The target was a DUF1491 domain-containing protein. Its site comprised one face of a helix, the neighbouring strands and their adjoining loops, and the binder was a nanobody (VHH).

Target sequence: MLLSTDIWVAALIRRAELGGAFATVARKGDARAGAVLVKAVDRREGTARLFSEATRGDGERFWMQPVRSTFEPDLDAYAERAARIDPDIWVVEIEDRDGRHFLTEPVES

Starting nanobody: QVQLQESGGGLVQAGGSLRLSCAASGFTGPVVGDGWYRQAPGKEREFVAWIDLRDGTYYADSVKGRFTISRDNAKNTVYLQMNSLKPEDTAVYYCARLTLSRRGHKRYWGQGTQVTVSS

All structures and effects here are computational, with each outcome decided by a structure prediction rather than an assay. Residues are numbered sequentially along each chain, not by an antibody scheme. Each mutant was built on and compared with the template, meaning the best design up to that point.

## Mutant 1: L100Y

L100Y, in CDR3, was predicted to be harmful. Leu100 had rested against Ala82 and Ile85 of the target helix, whereas the mutant could not be placed reliably. This small nonpolar patch may suit leucine better than a long, polar-tipped ring.

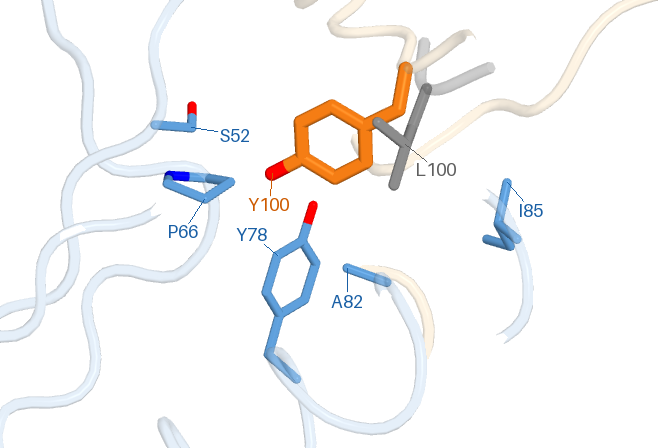
L100Y laid onto the earlier pose, with the old side chain gray, the new one orange and target residues, including Ala82 and Ile85, blue. These views use one predicted model apiece and draw its polar contacts as dashes; the discussion ignores those that don't recur across predictions.

## Mutant 2: G104Y

G104Y, also in CDR3, came out behind in the prediction. Gly104 had only grazed target Ala35 and Asp86, and the mutant's docking was uncertain. A side chain as long as tyrosine may have been hard to accommodate.

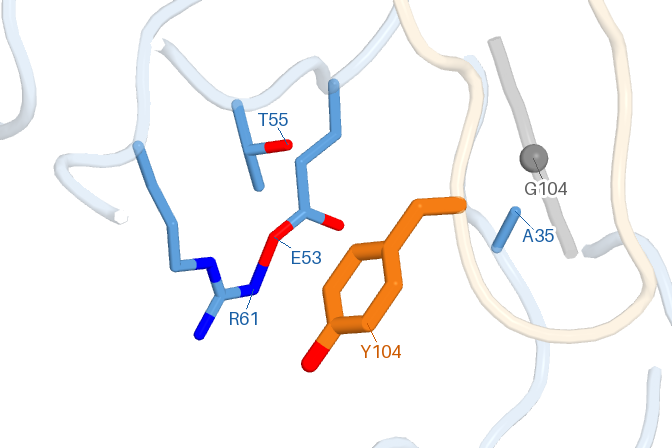
G104Y with target Ala35, Glu53, Thr55 and Arg61.

## Mutant 3: L53Y

With L53Y in CDR2, predicted binding was greatly improved, and this mutant became the template. Tyr53 kept leucine's contacts with target Tyr78 and Arg81 and also reached Val67, suggesting that a broad ring better spanned helix and loop. Elsewhere, binder Val32 met target Pro66, and binder Tyr37 gained a hydrogen bond to Glu108.

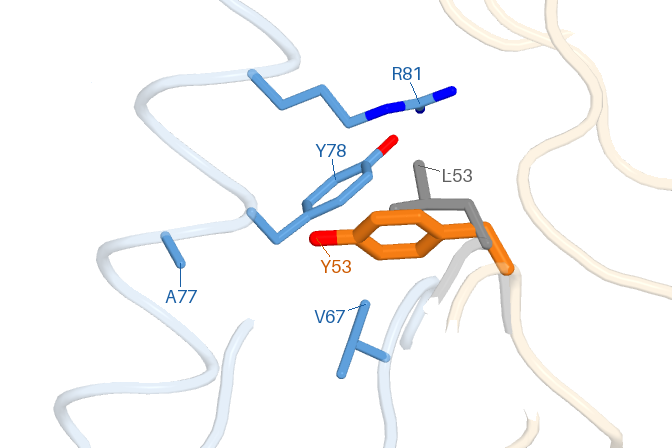
L53Y with target Val67, Ala77, Tyr78 and Arg81.

## Mutant 4: W50Q, Y53F, R107Y

W50Q and Y53F in CDR2, with R107Y in CDR3, were together predicted to be helpful and were carried forward. Trp50 had hydrogen-bonded to the target backbone at Pro66; the Gln50 amide, both donor and acceptor, extended this to Gln65 and Arg68. Phe53 added target Ala77, while Tyr107 stayed against Phe62 and Met64 without arginine's salt bridge to Glu108. This comparison alone could not apportion the gain.

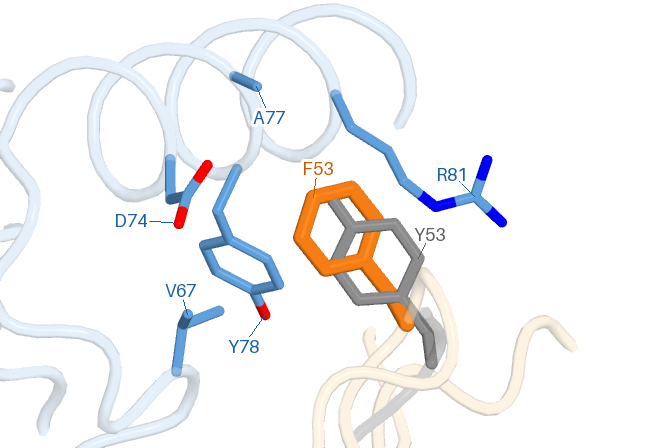
Y53F with target Val67, Ala77, Tyr78 and Arg81.

## Mutant 5: V32W, Y58Q, R102N

V32W, Y58Q and R102N, one in each CDR, sharply reduced predicted binding. In the template, Val32 touched target Tyr78, Tyr58 lay against Arg68 and Ser69, and Arg102 paired with Asp88. No dependable complex emerged, so added bulk, the lost ring and the lost charge all remained possible causes.

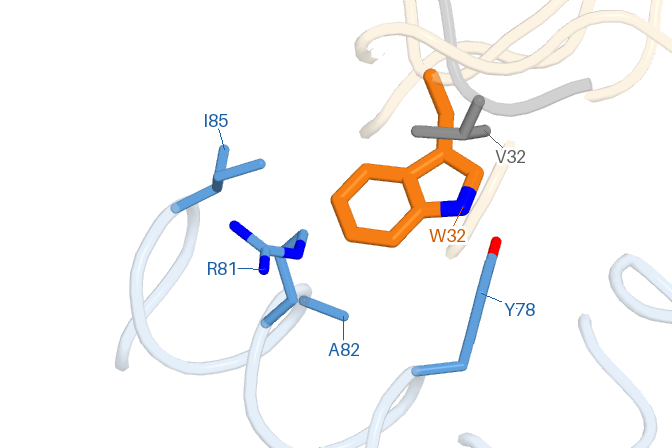
V32W with target Tyr78, Arg81, Ala82 and Ile85.

## Mutant 6: Q50I, R102K, Y107V

Q50I in CDR2, with R102K and Y107V in CDR3, came out far behind in the prediction, leaving the binding mode unresolved. Isoleucine could not reproduce glutamine's side-chain hydrogen bonds, and valine offered target Phe62 and Met64 less surface. Lysine preserved the charge that had paired with target Asp88. The individual effects were not separable.

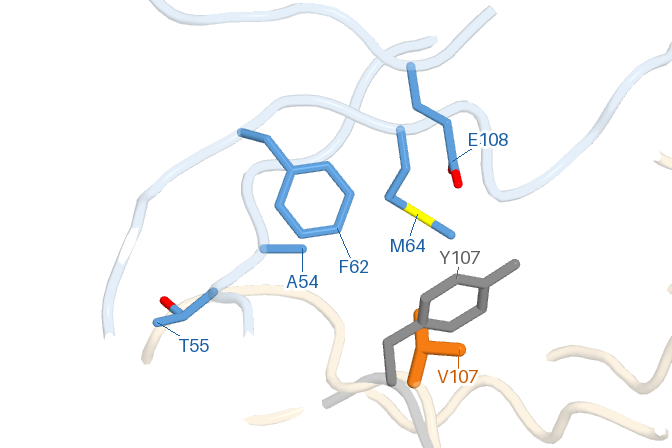
Y107V with target Thr55, Phe62, Met64 and Glu108.

## Mutant 7: L98V, H105Y, Y107A

The CDR3 combination L98V, H105Y and Y107A was predicted to be very harmful. Val98 kept target Pro66 but lost Met64, and Ala107 lost Phe62 and scarcely reached Met64. Tyr105 packed more widely than histidine but gave up the hydrogen bond to target Ser52. Thinner cover of the nonpolar strand surface plausibly contributed.

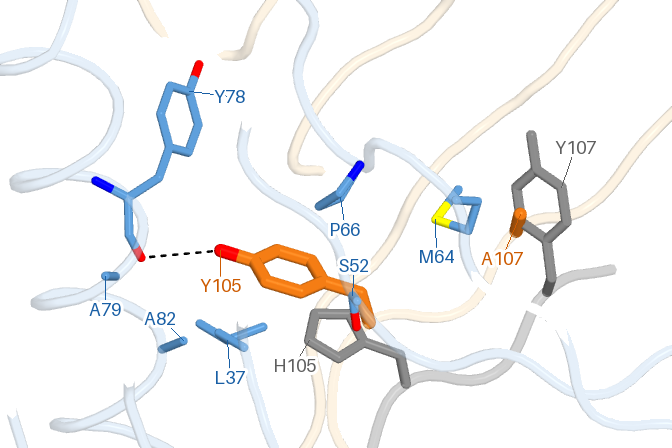
H105Y and Y107A with target Leu37, Ser52, Met64, Pro66 and Tyr78.

## Mutant 8: F53Y

F53Y left predicted binding essentially unchanged, and the template kept Phe53. Tyrosine exchanged the contact with target Ala77 for a hydrogen bond to the Tyr78 backbone. The ring, rather than its hydroxyl, appeared to matter at this CDR2 position.

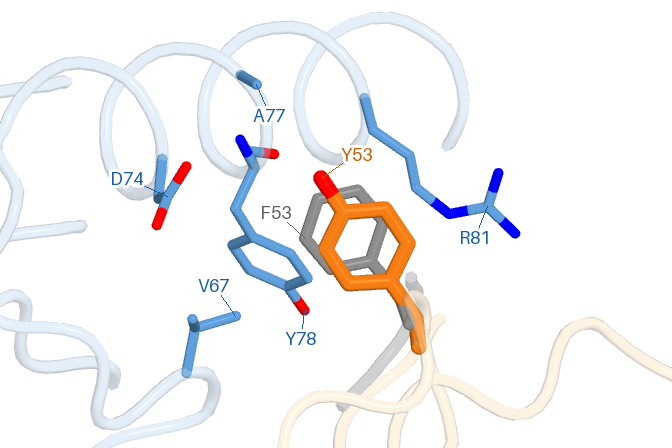
F53Y with target Val67, Ala77, Tyr78 and Arg81.

## Mutant 9: Q50W

The CDR2 reversion Q50W greatly reduced predicted binding. Tryptophan still leaned on target Arg68 but made none of glutamine's backbone hydrogen bonds, and binder Asp52 and Phe53 both lost target Val67. This single edit supported Gln50 as a source of the gain in mutant 4.

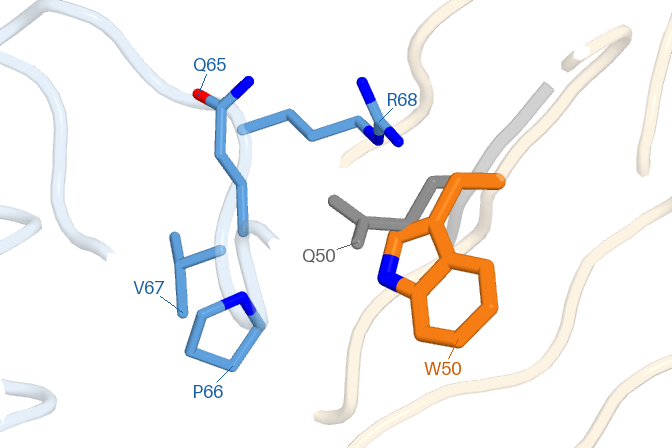
Q50W with target Gln65, Pro66, Val67 and Arg68.

## Mutant 10: K106Y

K106Y, in CDR3, was predicted to be harmless but was not retained. Lys106 had no consistent partner, and tyrosine's new contact with target Thr55 apparently added little.

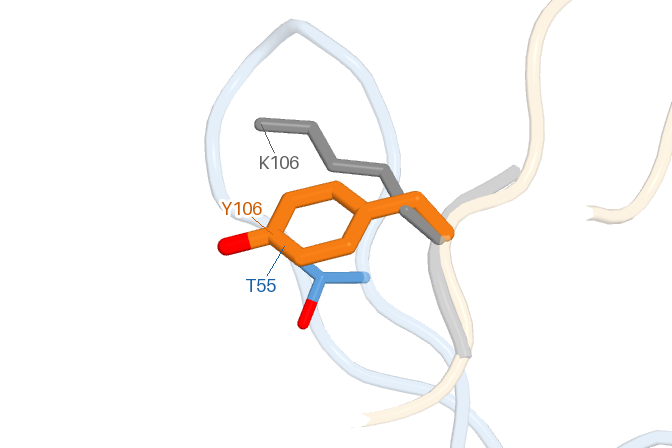
K106Y with target Thr55.

## Mutant 11: G104H

G104H came out level in the prediction and was not adopted. Glycine's marginal contact with target Asp86 disappeared, and histidine found no regular partner. Within CDR3, Arg103 gained a salt bridge to target Asp30 while His105 lost its hydrogen bond to target Tyr78, changes that may have cancelled. Glycine was evidently not essential here.

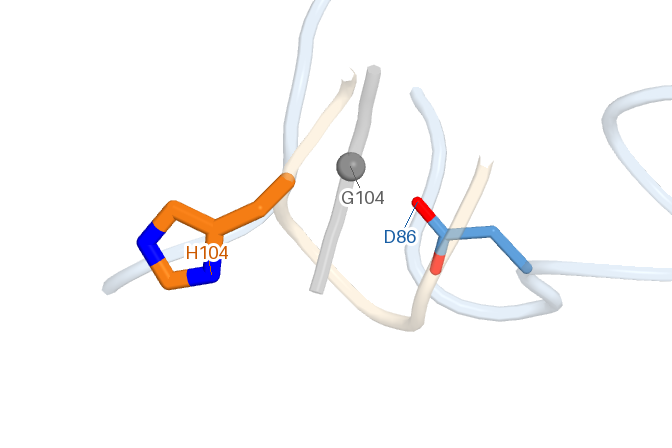
G104H with target Asp86.

## Mutant 12: Q50E

Q50E was predicted to be strongly harmful, and no credible docking was obtained. Glutamate matches glutamine in size but is charged and lacks its side-chain donor. The target backbone around Pro66 therefore seemed to require the amide's chemistry as well as its shape.

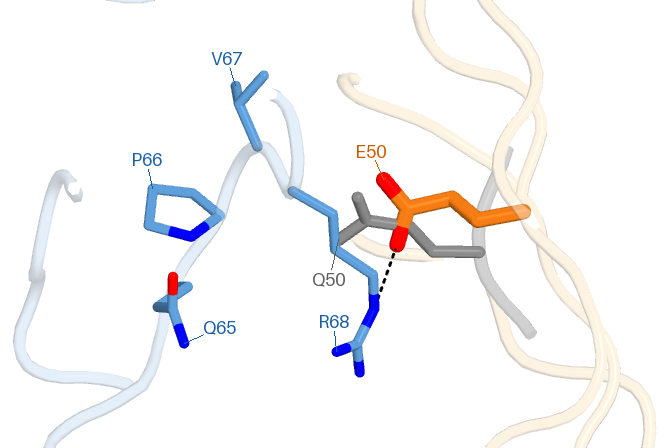
Q50E with target Gln65, Pro66, Val67 and Arg68.

## Mutant 13: V32Y

V32Y, in CDR1, fell far behind in the prediction. Val32 had sat against target Tyr78, and the mutant had no well-defined placement. As mutant 5 also hinted, there was probably too little room for a large ring.

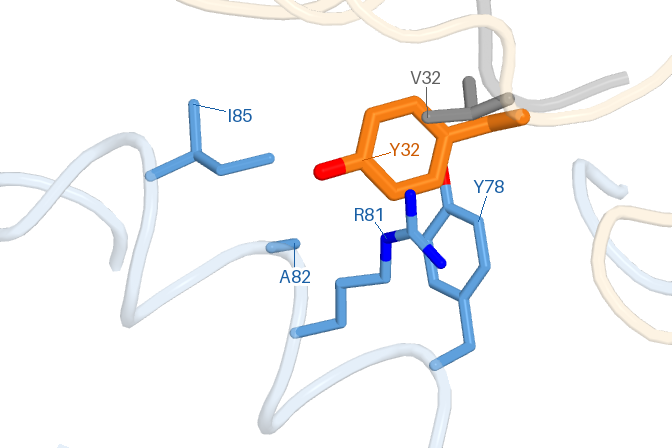
V32Y with target Tyr78, Arg81, Ala82 and Ile85.

## Mutant 14: Y107L

Y107L improved predicted binding and entered the template. Leucine kept target Phe62 and lost Met64, while its backbone formed a hydrogen bond with that of Thr55. A more compact hydrophobic side chain may have let CDR3 settle closer to the target strand.

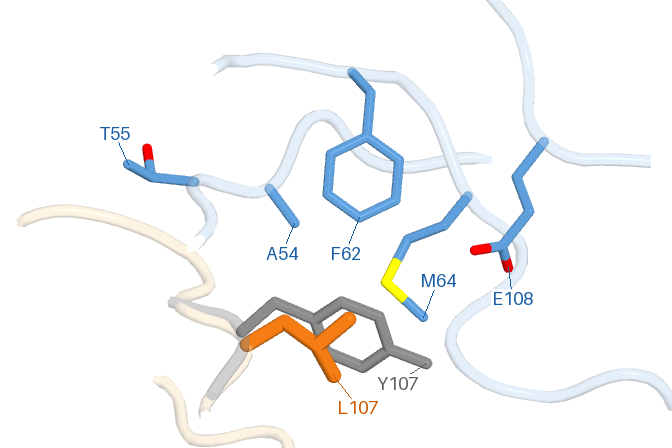
Y107L with target Ala54, Thr55, Phe62 and Met64.

## Mutant 15: R102Y

With R102Y in CDR3, predicted binding was reduced. The salt bridge to target Asp88 gave way to a glancing contact with Asp86, suggesting that this acidic loop preferred a positively charged partner.

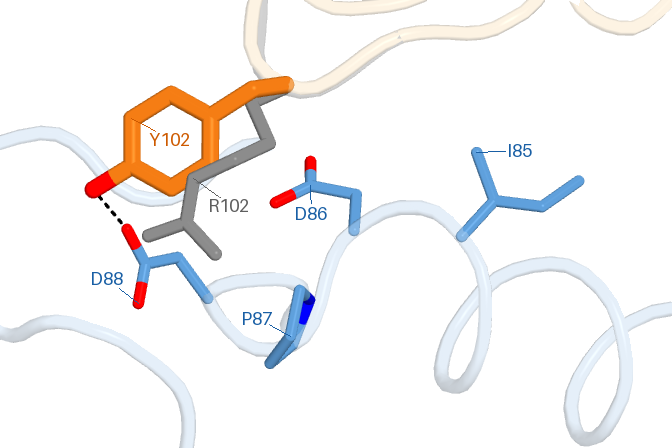
R102Y with target Ile85, Asp86, Pro87 and Asp88.

## Mutant 16: F53W, L98T, S101R

F53W in CDR2, with L98T and S101R in CDR3, came out far behind in the prediction. Trp53 kept the helix contacts and added target Val67, while Arg101, like serine, only brushed Ile85 and Asp86. The smaller, more polar Thr98 lost target Pro66, and binder Trp109 lost Arg56. These modest shifts did not clearly explain so large a drop.

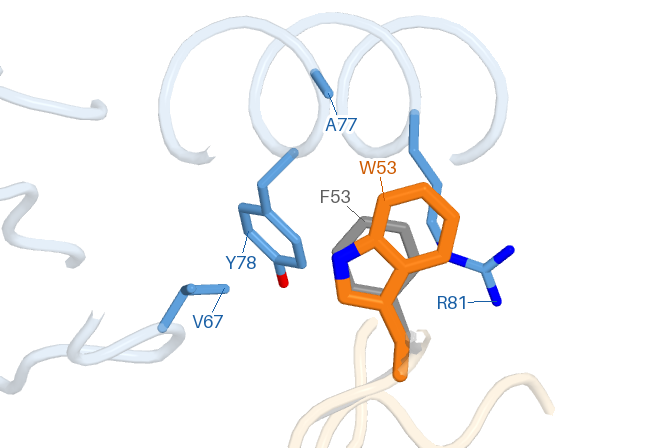
F53W with target Val67, Ala77, Tyr78 and Arg81.

## Mutant 17: V32P, H105D, K106Y

V32P in CDR1, with H105D and K106Y in CDR3, was predicted to be severely harmful, and the complex could not be modelled with confidence. Val32 had touched target Tyr78, and His105 had hydrogen-bonded to Ser52, Tyr78 and the Thr55 backbone. Because K106Y alone was tolerated in an earlier template, proline's backbone constraint or aspartate's charge was the likelier cause.

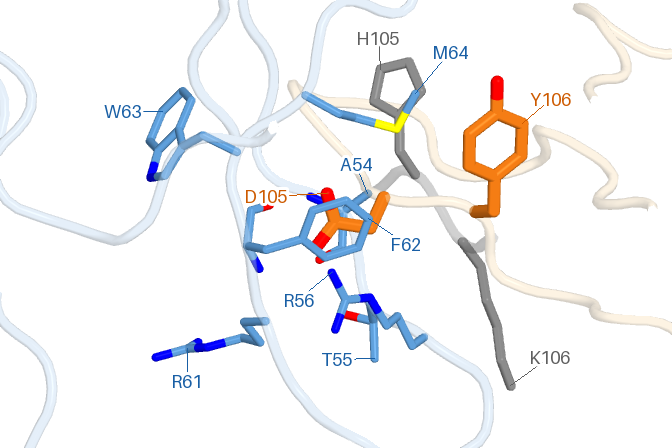
H105D and K106Y laid onto the earlier pose, with target Ala54, Thr55, Arg56 and Phe62.

## Mutant 18: P30S

P30S, in CDR1, made no appreciable difference to predicted binding, and the template was kept. Serine contacted target Ile85 as proline had, so the ring seemed dispensable.

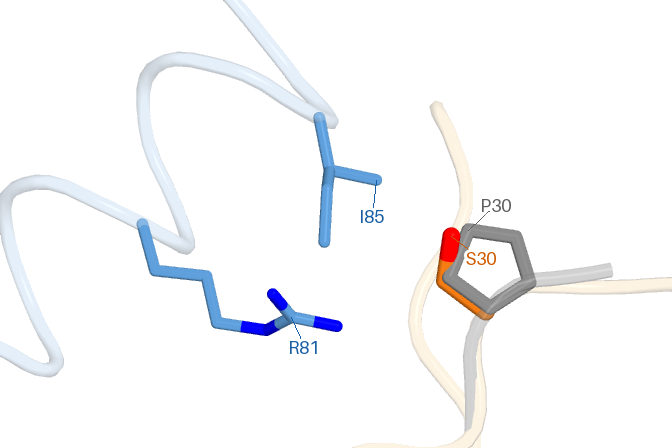
P30S with target Arg81 and Ile85.

## Overall design and site preferences

The best design was mutant 14, which carried W50Q, L53F and R107L relative to the start. It came out far ahead of the starting nanobody in the prediction, with a confidently modelled interface.

Final nanobody: QVQLQESGGGLVQAGGSLRLSCAASGFTGPVVGDGWYRQAPGKEREFVAQIDFRDGTYYADSVKGRFTISRDNAKNTVYLQMNSLKPEDTAVYYCARLTLSRRGHKLYWGQGTQVTVSS

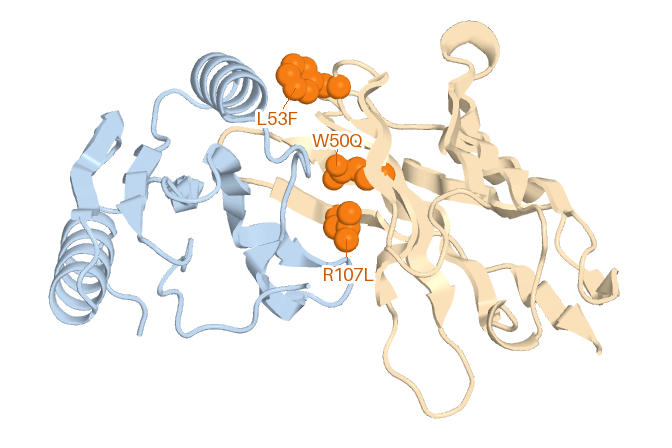
The whole final complex, with the target pale blue, the binder pale orange and side chains that differ from the start as orange spheres.

In CDR2, the predictions favored glutamine at position 50, hydrogen-bonding to the target backbone at Gln65, Pro66 and Arg68, and phenylalanine or tyrosine at 53, against target Tyr78 and Arg81. In CDR3, they favored leucine at 107 against target Phe62, leucine at 100 against Ala82 and Ile85, and arginine at 102 opposite Asp88. Binder Leu98 and His105 also carried the interface, although they were edited only in combinations. Binder positions 30 and 106 tolerated the single edits tried, and 104 accepted histidine.

The predictions argued against tryptophan or glutamate at binder position 50 and against tyrosine at 32, 100, 102 or 104. Overall, they favored an amide for the target's loop backbone, an aromatic ring at 53 for its helix, a positive charge for its acidic loop, and aliphatic side chains at 32, 100 and 107.